# Fitting a nanobody to the HKU1 macro domain

How can a binder hold a surface that mixes greasy side chains, charged lysines and the exposed backbone of a β-strand? Nonpolar groups benefit from burial, while polar groups need new partners when they give up water. That is the problem at this site on the macro domain of human coronavirus HKU1 replicase polyprotein 1ab.

Target sequence: ELAQLYGLCITPNVCFVKGDIINVARLVKADVIVNPANGHMLHGGGVAKAIAVAAGKKFSKETAAMVKSKGVCQVGDCYVSTGGKLCKTILNIVGPDARQDGRQSYVLLARAYKHLNNYDCCLSTLISAGIFSVPADVSLTYLLGVVDKQVILVSNNKEDFDIIQKCQITSV

Starting nanobody: QLQLVESGGGLVQAGGSMRLSCAASGTTIILYMGWHRQAPGKQRELVARIEGGSTSYDDSVKGRFTISRDNTKNTVYLQMNSLKVEDTAVYYCAALAEPPGSPSNVFELYWGQGTQVTVSS

The two are predicted to dock like this:
Amino acid sequence: ELAQLYGLCITPNVCFVKGDIINVARLVKADVIVNPANGHMLHGGGVAKAIAVAAGKKFSKETAAMVKSKGVCQVGDCYVSTGGKLCKTILNIVGPDARQDGRQSYVLLARAYKHLNNYDCCLSTLISAGIFSVPADVSLTYLLGVVDKQVILVSNNKEDFDIIQKCQITSV
Amino acid sequence: QLQLVESGGGLVQAGGSMRLSCAASGTTIILYMGWHRQAPGKQRELVARIEGGSTSYDDSVKGRFTISRDNTKNTVYLQMNSLKVEDTAVYYCAALAEPPGSPSNVFELYWGQGTQVTVSS
Repeated sequence: ELAQLYGLCITPNVCFVKGDIINVARLVKADVIVNPANGHMLHGGGVAKAIAVAAGKKFSKETAAMVKSKGVCQVGDCYVSTGGKLCKTILNIVGPDARQDGRQSYVLLARAYKHLNNYDCCLSTLISAGIFSVPADVSLTYLLGVVDKQVILVSNNKEDFDIIQKCQITSV
Repeated sequence: QLQLVESGGGLVQAGGSMRLSCAASGTTIILYMGWHRQAPGKQRELVARIEGGSTSYDDSVKGRFTISRDNTKNTVYLQMNSLKVEDTAVYYCAALAEPPGSPSNVFELYWGQGTQVTVSS
């Protein structure tokens, strides 16, 4: 169903920023940040760790308590928390892991990205790219096709930046 | 390519004043500029930011620090008054700007090299 949504082209509602997500978030004073979380809210690596360190212990305790009270967050779902020292609100979204979720990865990726539509502007990385093994261009395709609200897409990864530049060239 | 060069740091006694400058060289449109600082053993933190005419400050420096921008010189300043020992840190200029030759809606975060500010009692 989503295979025919916009190509890899940039849309008017998406800005791309090459930079460290934490420092970008602070400089633009982002209100809502997407955390690429796992279902157990164990913020141990990558962007999730950087967010947890910046947001502070209150954020980590809050998200752990949500797992204890509401259970493991399912793939494609979101636990909304405060942003501690970092921002107003963090969307703790569990994207699919291509190695585990197989053919359902793309349906789950669409569900994951839909959560951003509940907010006027979100600062995010590419959901499920990197260690979750979804190709970055696929994740970008779903972001562009699913999210109608404003997105500040941040990456410090050269491959992601190259994909974004190719998308810009073809969108005119 | 955009380059940011800080100047104005040094040693100052508590209660004193200091003005930092950040000169941007290059041919690009700069949307946001700011000053960050990093004290030993702490995370780099935003001190002040400016976008257009809009300014914002960390609570710890409100009323004491003023960020301003001279668009004719592509330079941002941080006027630091009533300095405290707690203000001791390396101060970094940051800019969010369009890379040369990039399409619209693509930006990059640039950093200066940093300048040391030391406030003695």

Every structure here, like every gain, loss or tie, is a computational estimate rather than a measurement. Each variant is compared with the parent, the best design up to that point. Numbering runs sequentially along each chain, not by an antibody scheme, and all edits are in the binder.

## 1. Ser102Leu and Val106Phe

In CDR3, Ser102 only grazes target Gln165, while Val106 rests on target Phe161 and Gln168. Is this pair of edits expected to be affinity-enhancing or affinity-reducing?

Prediction: Strongly enhancing, and this variant becomes the parent. Leu102 settles against Gln165, and Phe106 keeps valine's partners while adding target Phe16, Ile164 and Gln165. The larger side chains probably bury more surface where helix meets strand, though neither edit can be credited separately.

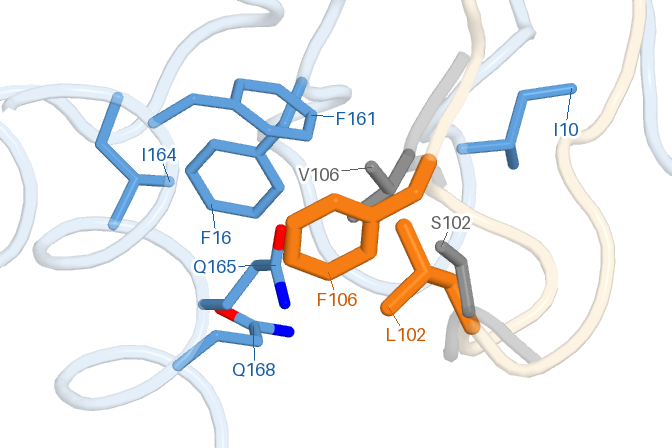
Val106Phe and Ser102Leu near target Phe16, Phe161, Ile164, Gln165 and Gln168, with old side chains gray, new ones orange and target residues blue. The close-ups each come from a single predicted structure, whose polar contacts are dashed; the text follows the consensus of the predictions, so the two can differ.

## 2. Met33Leu and Phe107Val

Met33 in CDR1 brushes target Leu27. Phe107 in CDR3 lies against target Leu8 and Cys15, and its backbone hydrogen-bonds to those of Phe16 and Lys18. What do these edits do to affinity for the target?

Prediction: They lower it, so the parent stays. Leu33 remains marginal, while Val107 keeps the backbone bonds and Cys15 but trades Leu8 for target Val17. A short, branched side chain may cover the strand less well, but either edit could be responsible.

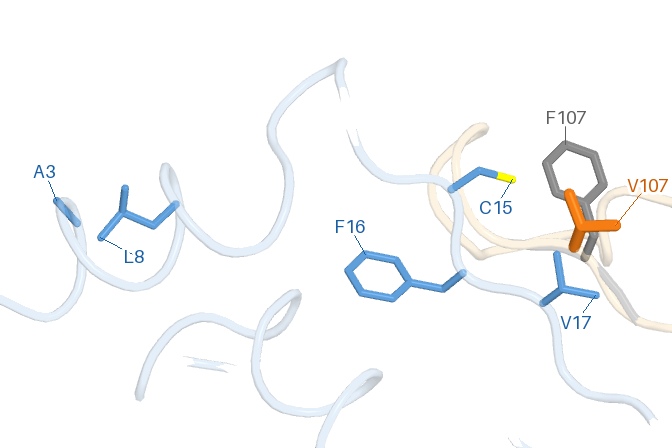
Phe107Val beside target Leu8, Cys15, Phe16 and Val17.

## 3. Gly52Asn

Gly52 in CDR2 has no lasting contact with the target. Does the Gly52Asn variant show enhanced affinity over the parent?

Prediction: No, comparable, and the parent is kept. Asn52 finds no steady partner either, which probably explains why it matters so little.

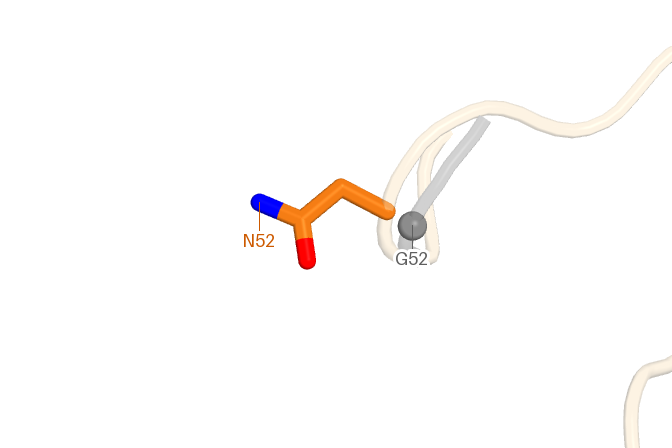
Gly52Asn, with no target residue near enough to draw.

## 4. Tyr32Ile and Gly52Asn

Tyr32 in CDR1 leans on Leu27 and Val28 of a target helix, while Gly52 still lacks a partner. If this variant were made, would it lose grip on the target?

Prediction: No, its grip would tighten, and both edits carry forward. Ile32 touches the same two residues, Asn52 stays free, and binder Leu46 now reaches Leu27. Since Gly52Asn alone is neutral, Tyr32Ile is the likely cause, perhaps because a compact aliphatic group fits this nonpolar patch better than a phenol.

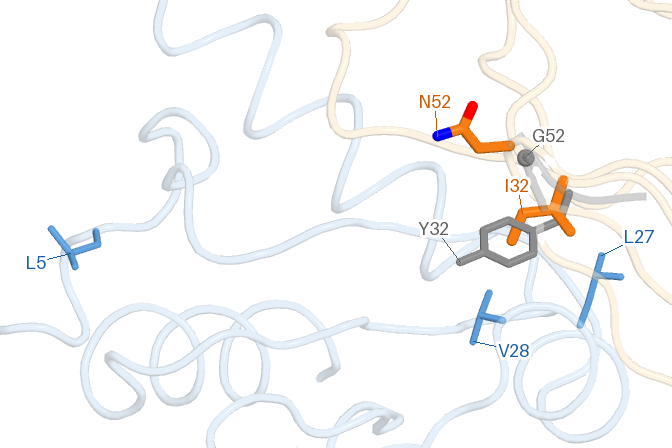
Tyr32Ile and Gly52Asn, shown with target Leu5, Leu27 and Val28.

## 5. Leu102Asp and Leu109Asp

Leu102 touches target Phe161 and Gln165. Leu109, also in CDR3, covers target Asn23 and Val24 and pairs with the backbone of Lys18. After both become aspartate, does the binder bind more or less avidly?

Prediction: Far less avidly, it seems, and the edits are dropped. No reliable binding geometry emerges. Burying carboxylates where leucines sat is probably costly, though the two effects cannot be separated.

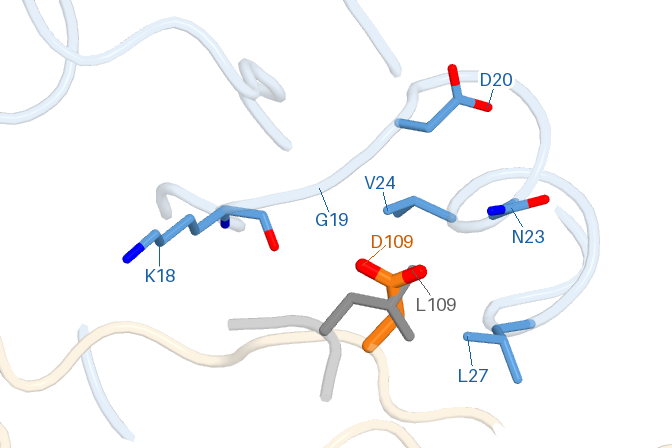
Leu109Asp with target Lys18, Asp20, Asn23, Val24 and Leu27.

## 6. Ile32Tyr and Phe107Leu

Ile32 sits on target Leu27 and Val28, and Phe107 on target Cys15 and Val17. Should these edits enhance or reduce affinity?

Prediction: They should reduce it, and the parent stands. Both new residues keep the same partners, including the backbone bonds at 107, but binder Leu46 loses Leu27. Restoring tyrosine plausibly undoes the gain of variant 4, leaving the effect of Leu107 uncertain.

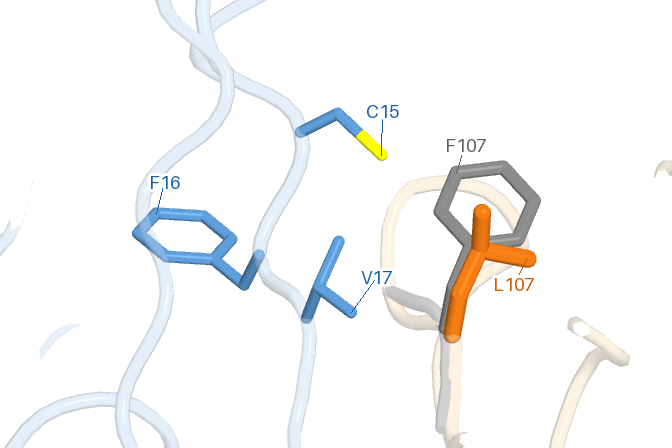
Phe107Leu next to target Cys15, Phe16 and Val17.

## 7. Arg49Phe

Arg49 in CDR2 hydrogen-bonds to the backbone of target Leu27 and lies against both Leu27 and Lys29, despite the lysine's like charge. What does Arg49Phe do to affinity?

Prediction: It lowers it sharply, so arginine stays. The binder can no longer be placed with confidence. Phenylalanine removes the repulsion but cannot donate a side-chain hydrogen bond, which suggests that the bond matters more.

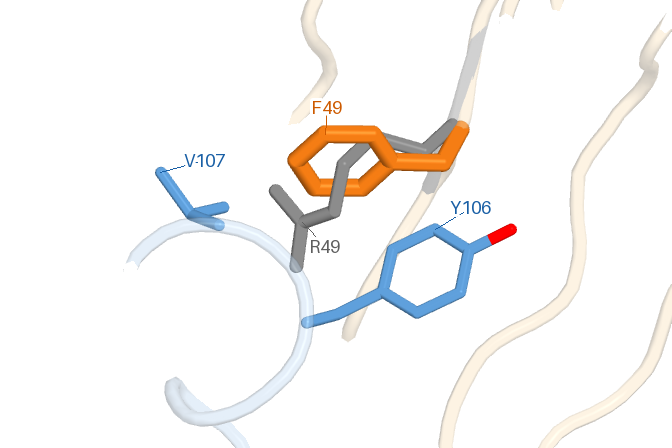
Arg49Phe with target Tyr106 and Val107, the parent overlaid on the variant's pose.

## 8. Ile32Glu and Phe107Tyr

Ile32 meets target Leu27 and Val28, while Phe107 covers Cys15 and Val17 on the target strand. Does this variant show enhanced affinity over the parent?

Prediction: No, greatly diminished, and neither edit is kept. The modelled complex is too uncertain to read contacts from. A charge on the nonpolar helix patch is a likely culprit, although the added hydroxyl at 107 may contribute.

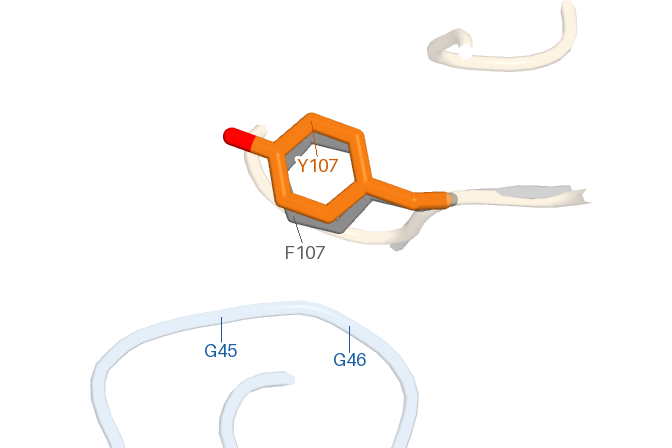
Phe107Tyr with target Gly45 and Gly46, the parent overlaid on the variant's pose.

## 9. Glu98Leu and Phe107Arg

Glu98 in CDR3 makes no persistent contact, whereas Phe107 lies over target Cys15 and Val17. Would a variant with both edits lose grip on the target?

Prediction: No, its grip stays about the same, and the parent remains. Leu98 gains no steady partner, and Arg107 preserves both the packing and the backbone bonds. Arginine's long hydrocarbon stem may stand in for the ring.

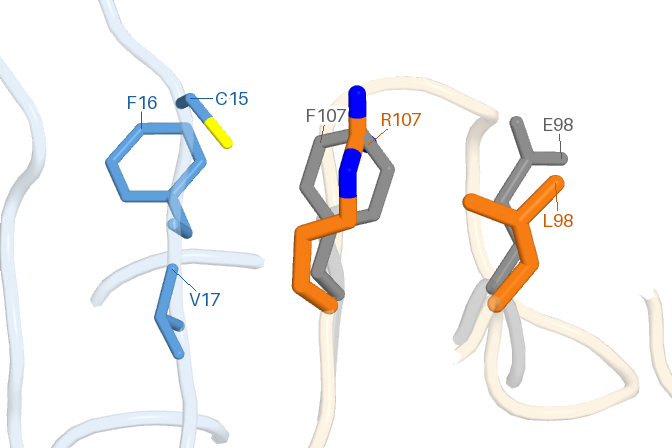
Phe107Arg and Glu98Leu, shown with target Cys15, Phe16 and Val17.

## 10. Ser56Asn and Pro103Ser

Ser56 in CDR2 touches target Lys29, and Pro103 in CDR3 touches target Gln168. After these edits, is binding more or less avid?

Prediction: Less avid, it seems, so both are set aside. Asn56 still meets Lys29, while Ser103 shifts to target Tyr6, touching it and forming a backbone hydrogen bond. Binder Leu102 loses target Gln165. Removing proline may let the loop rearrange unfavorably, but the edit at 56 could also be at fault.

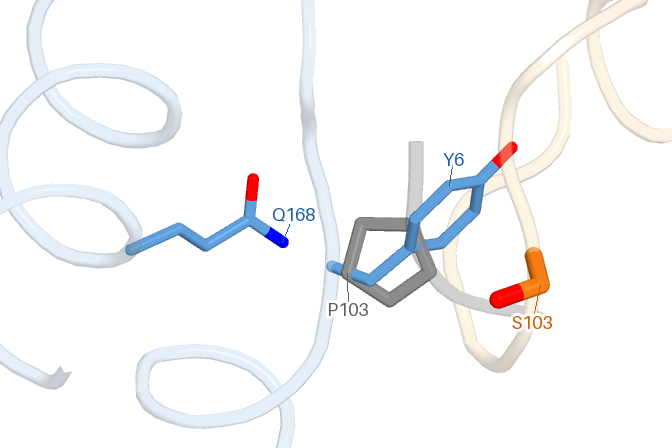
Pro103Ser near target Tyr6 and Gln168.

## 11. Leu109Pro

Leu109 shares a backbone hydrogen bond with target Lys18 and rests on Asn23 and Val24. Is Leu109Pro expected to enhance or reduce affinity?

Prediction: It is expected to reduce it severely, and leucine is retained. The variant has no dependable docked arrangement. Proline lacks an amide hydrogen and restricts the backbone, so it probably disrupts strand pairing as well as removing leucine's packing.

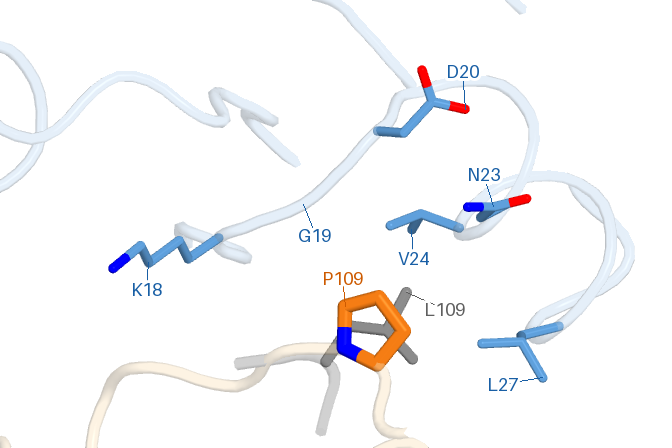
Leu109Pro with target Lys18, Asp20, Asn23, Val24 and Leu27.

## 12. Pro99Ile

Pro99 in CDR3 has no consistent target partner. What does Pro99Ile do to affinity?

Prediction: It raises it, and this variant becomes the parent. Ile99 reaches target Phe161, which binder Phe106 also touches. The gain likely comes from extending this hydrophobic cluster, perhaps helped by a freer backbone.

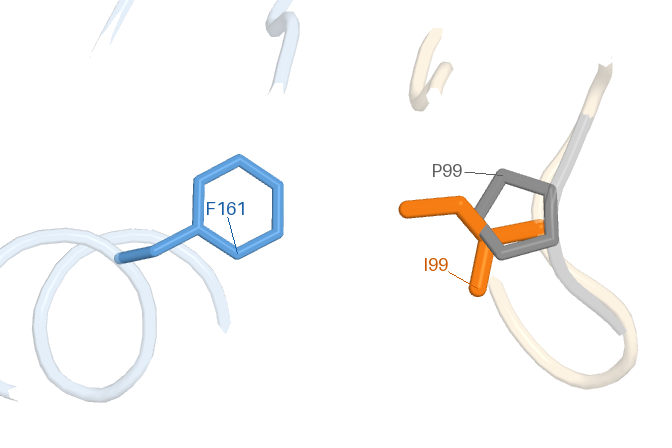
Pro99Ile and target Phe161.

## 13. Phe107Arg

In this parent, Phe107 contacts target Leu8, Cys15 and Val17. Does Phe107Arg on its own enhance affinity?

Prediction: No, affinity is comparable, and phenylalanine stays. Arg107 gives up Leu8 but keeps Cys15, Val17 and the backbone bonds to target Phe16 and Lys18. As in variant 9, an aromatic ring appears dispensable here.

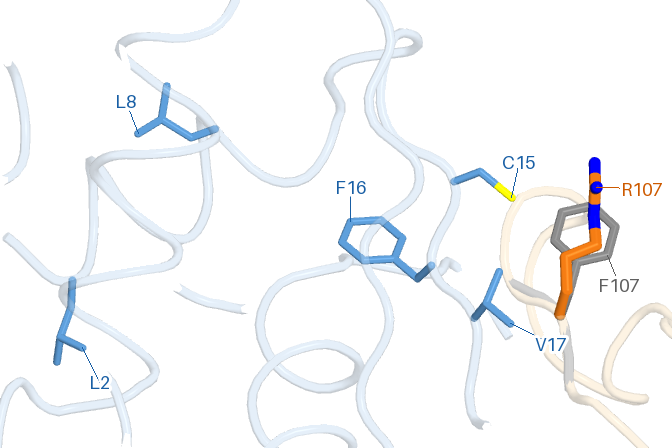
Phe107Arg among target Leu2, Leu8, Cys15, Phe16 and Val17.

## 14. Glu108Asp

Glu108 in CDR3 lies alongside target Lys18. If the Glu108Asp variant were made, would it lose grip?

Prediction: Yes, its grip would loosen, so glutamate is kept. Asp108 still touches Lys18 and even forms a salt bridge with it, while binder Leu46 loses target Leu27. These contacts do not clearly explain the result, but they show that a new salt bridge need not improve a design.

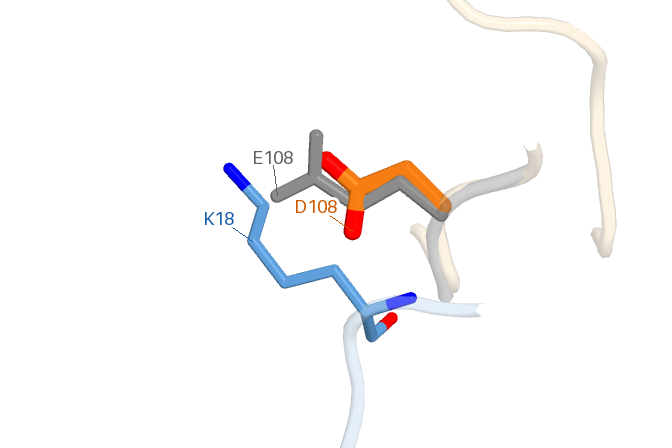
Glu108Asp beside target Lys18.

## Which design ranks highest?

Variant 12 does, carrying Tyr32Ile, Gly52Asn, Pro99Ile, Ser102Leu and Val106Phe. It is predicted to bind far better than the start, and its interface is modelled with confidence.

Its sequence: QLQLVESGGGLVQAGGSMRLSCAASGTTIILIMGWHRQAPGKQRELVARIENGSTSYDDSVKGRFTISRDNTKNTVYLQMNSLKVEDTAVYYCAALAEIPGLPSNFFELYWGQGTQVTVSS

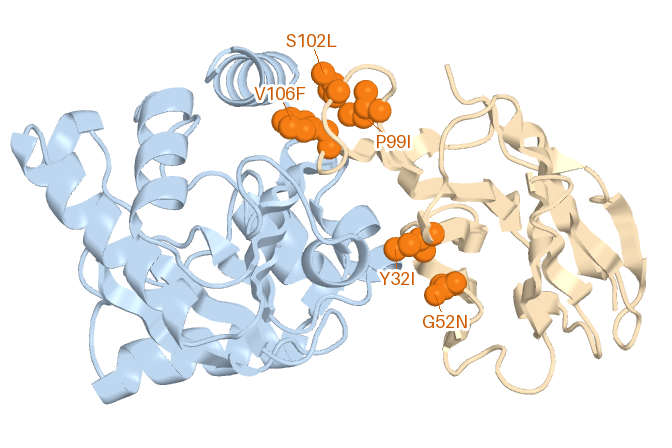
The whole final complex, with the target pale blue, the binder pale orange and side chains that differ from the start as orange spheres.

## What does this target want from a binder?

The predictions favor a CDR3 that pairs its backbone with target Phe16 and Lys18 through binder positions 105, 107 and 109, with hydrophobic packing on either side. Binder Ile99, Leu102 and Phe106 cover the target helix bearing Phe161 and Gln165, although the latter two edits are only assessed together. On the other helix, binder Leu109 covers target Asn23 and Val24, and binder Ile32 suits target Leu27 and Val28.

Among the binder's polar residues, the predictions favor Arg49 for its bond to the target backbone, and glutamate over aspartate at 108. Position 107 accepts phenylalanine or arginine, and 52 accepts glycine or asparagine. They argue against proline at 109 and phenylalanine at 49. On the weaker evidence of paired edits, they also discourage acidic residues at 32, 102 and 109, valine at 107, and replacing Pro103 with serine.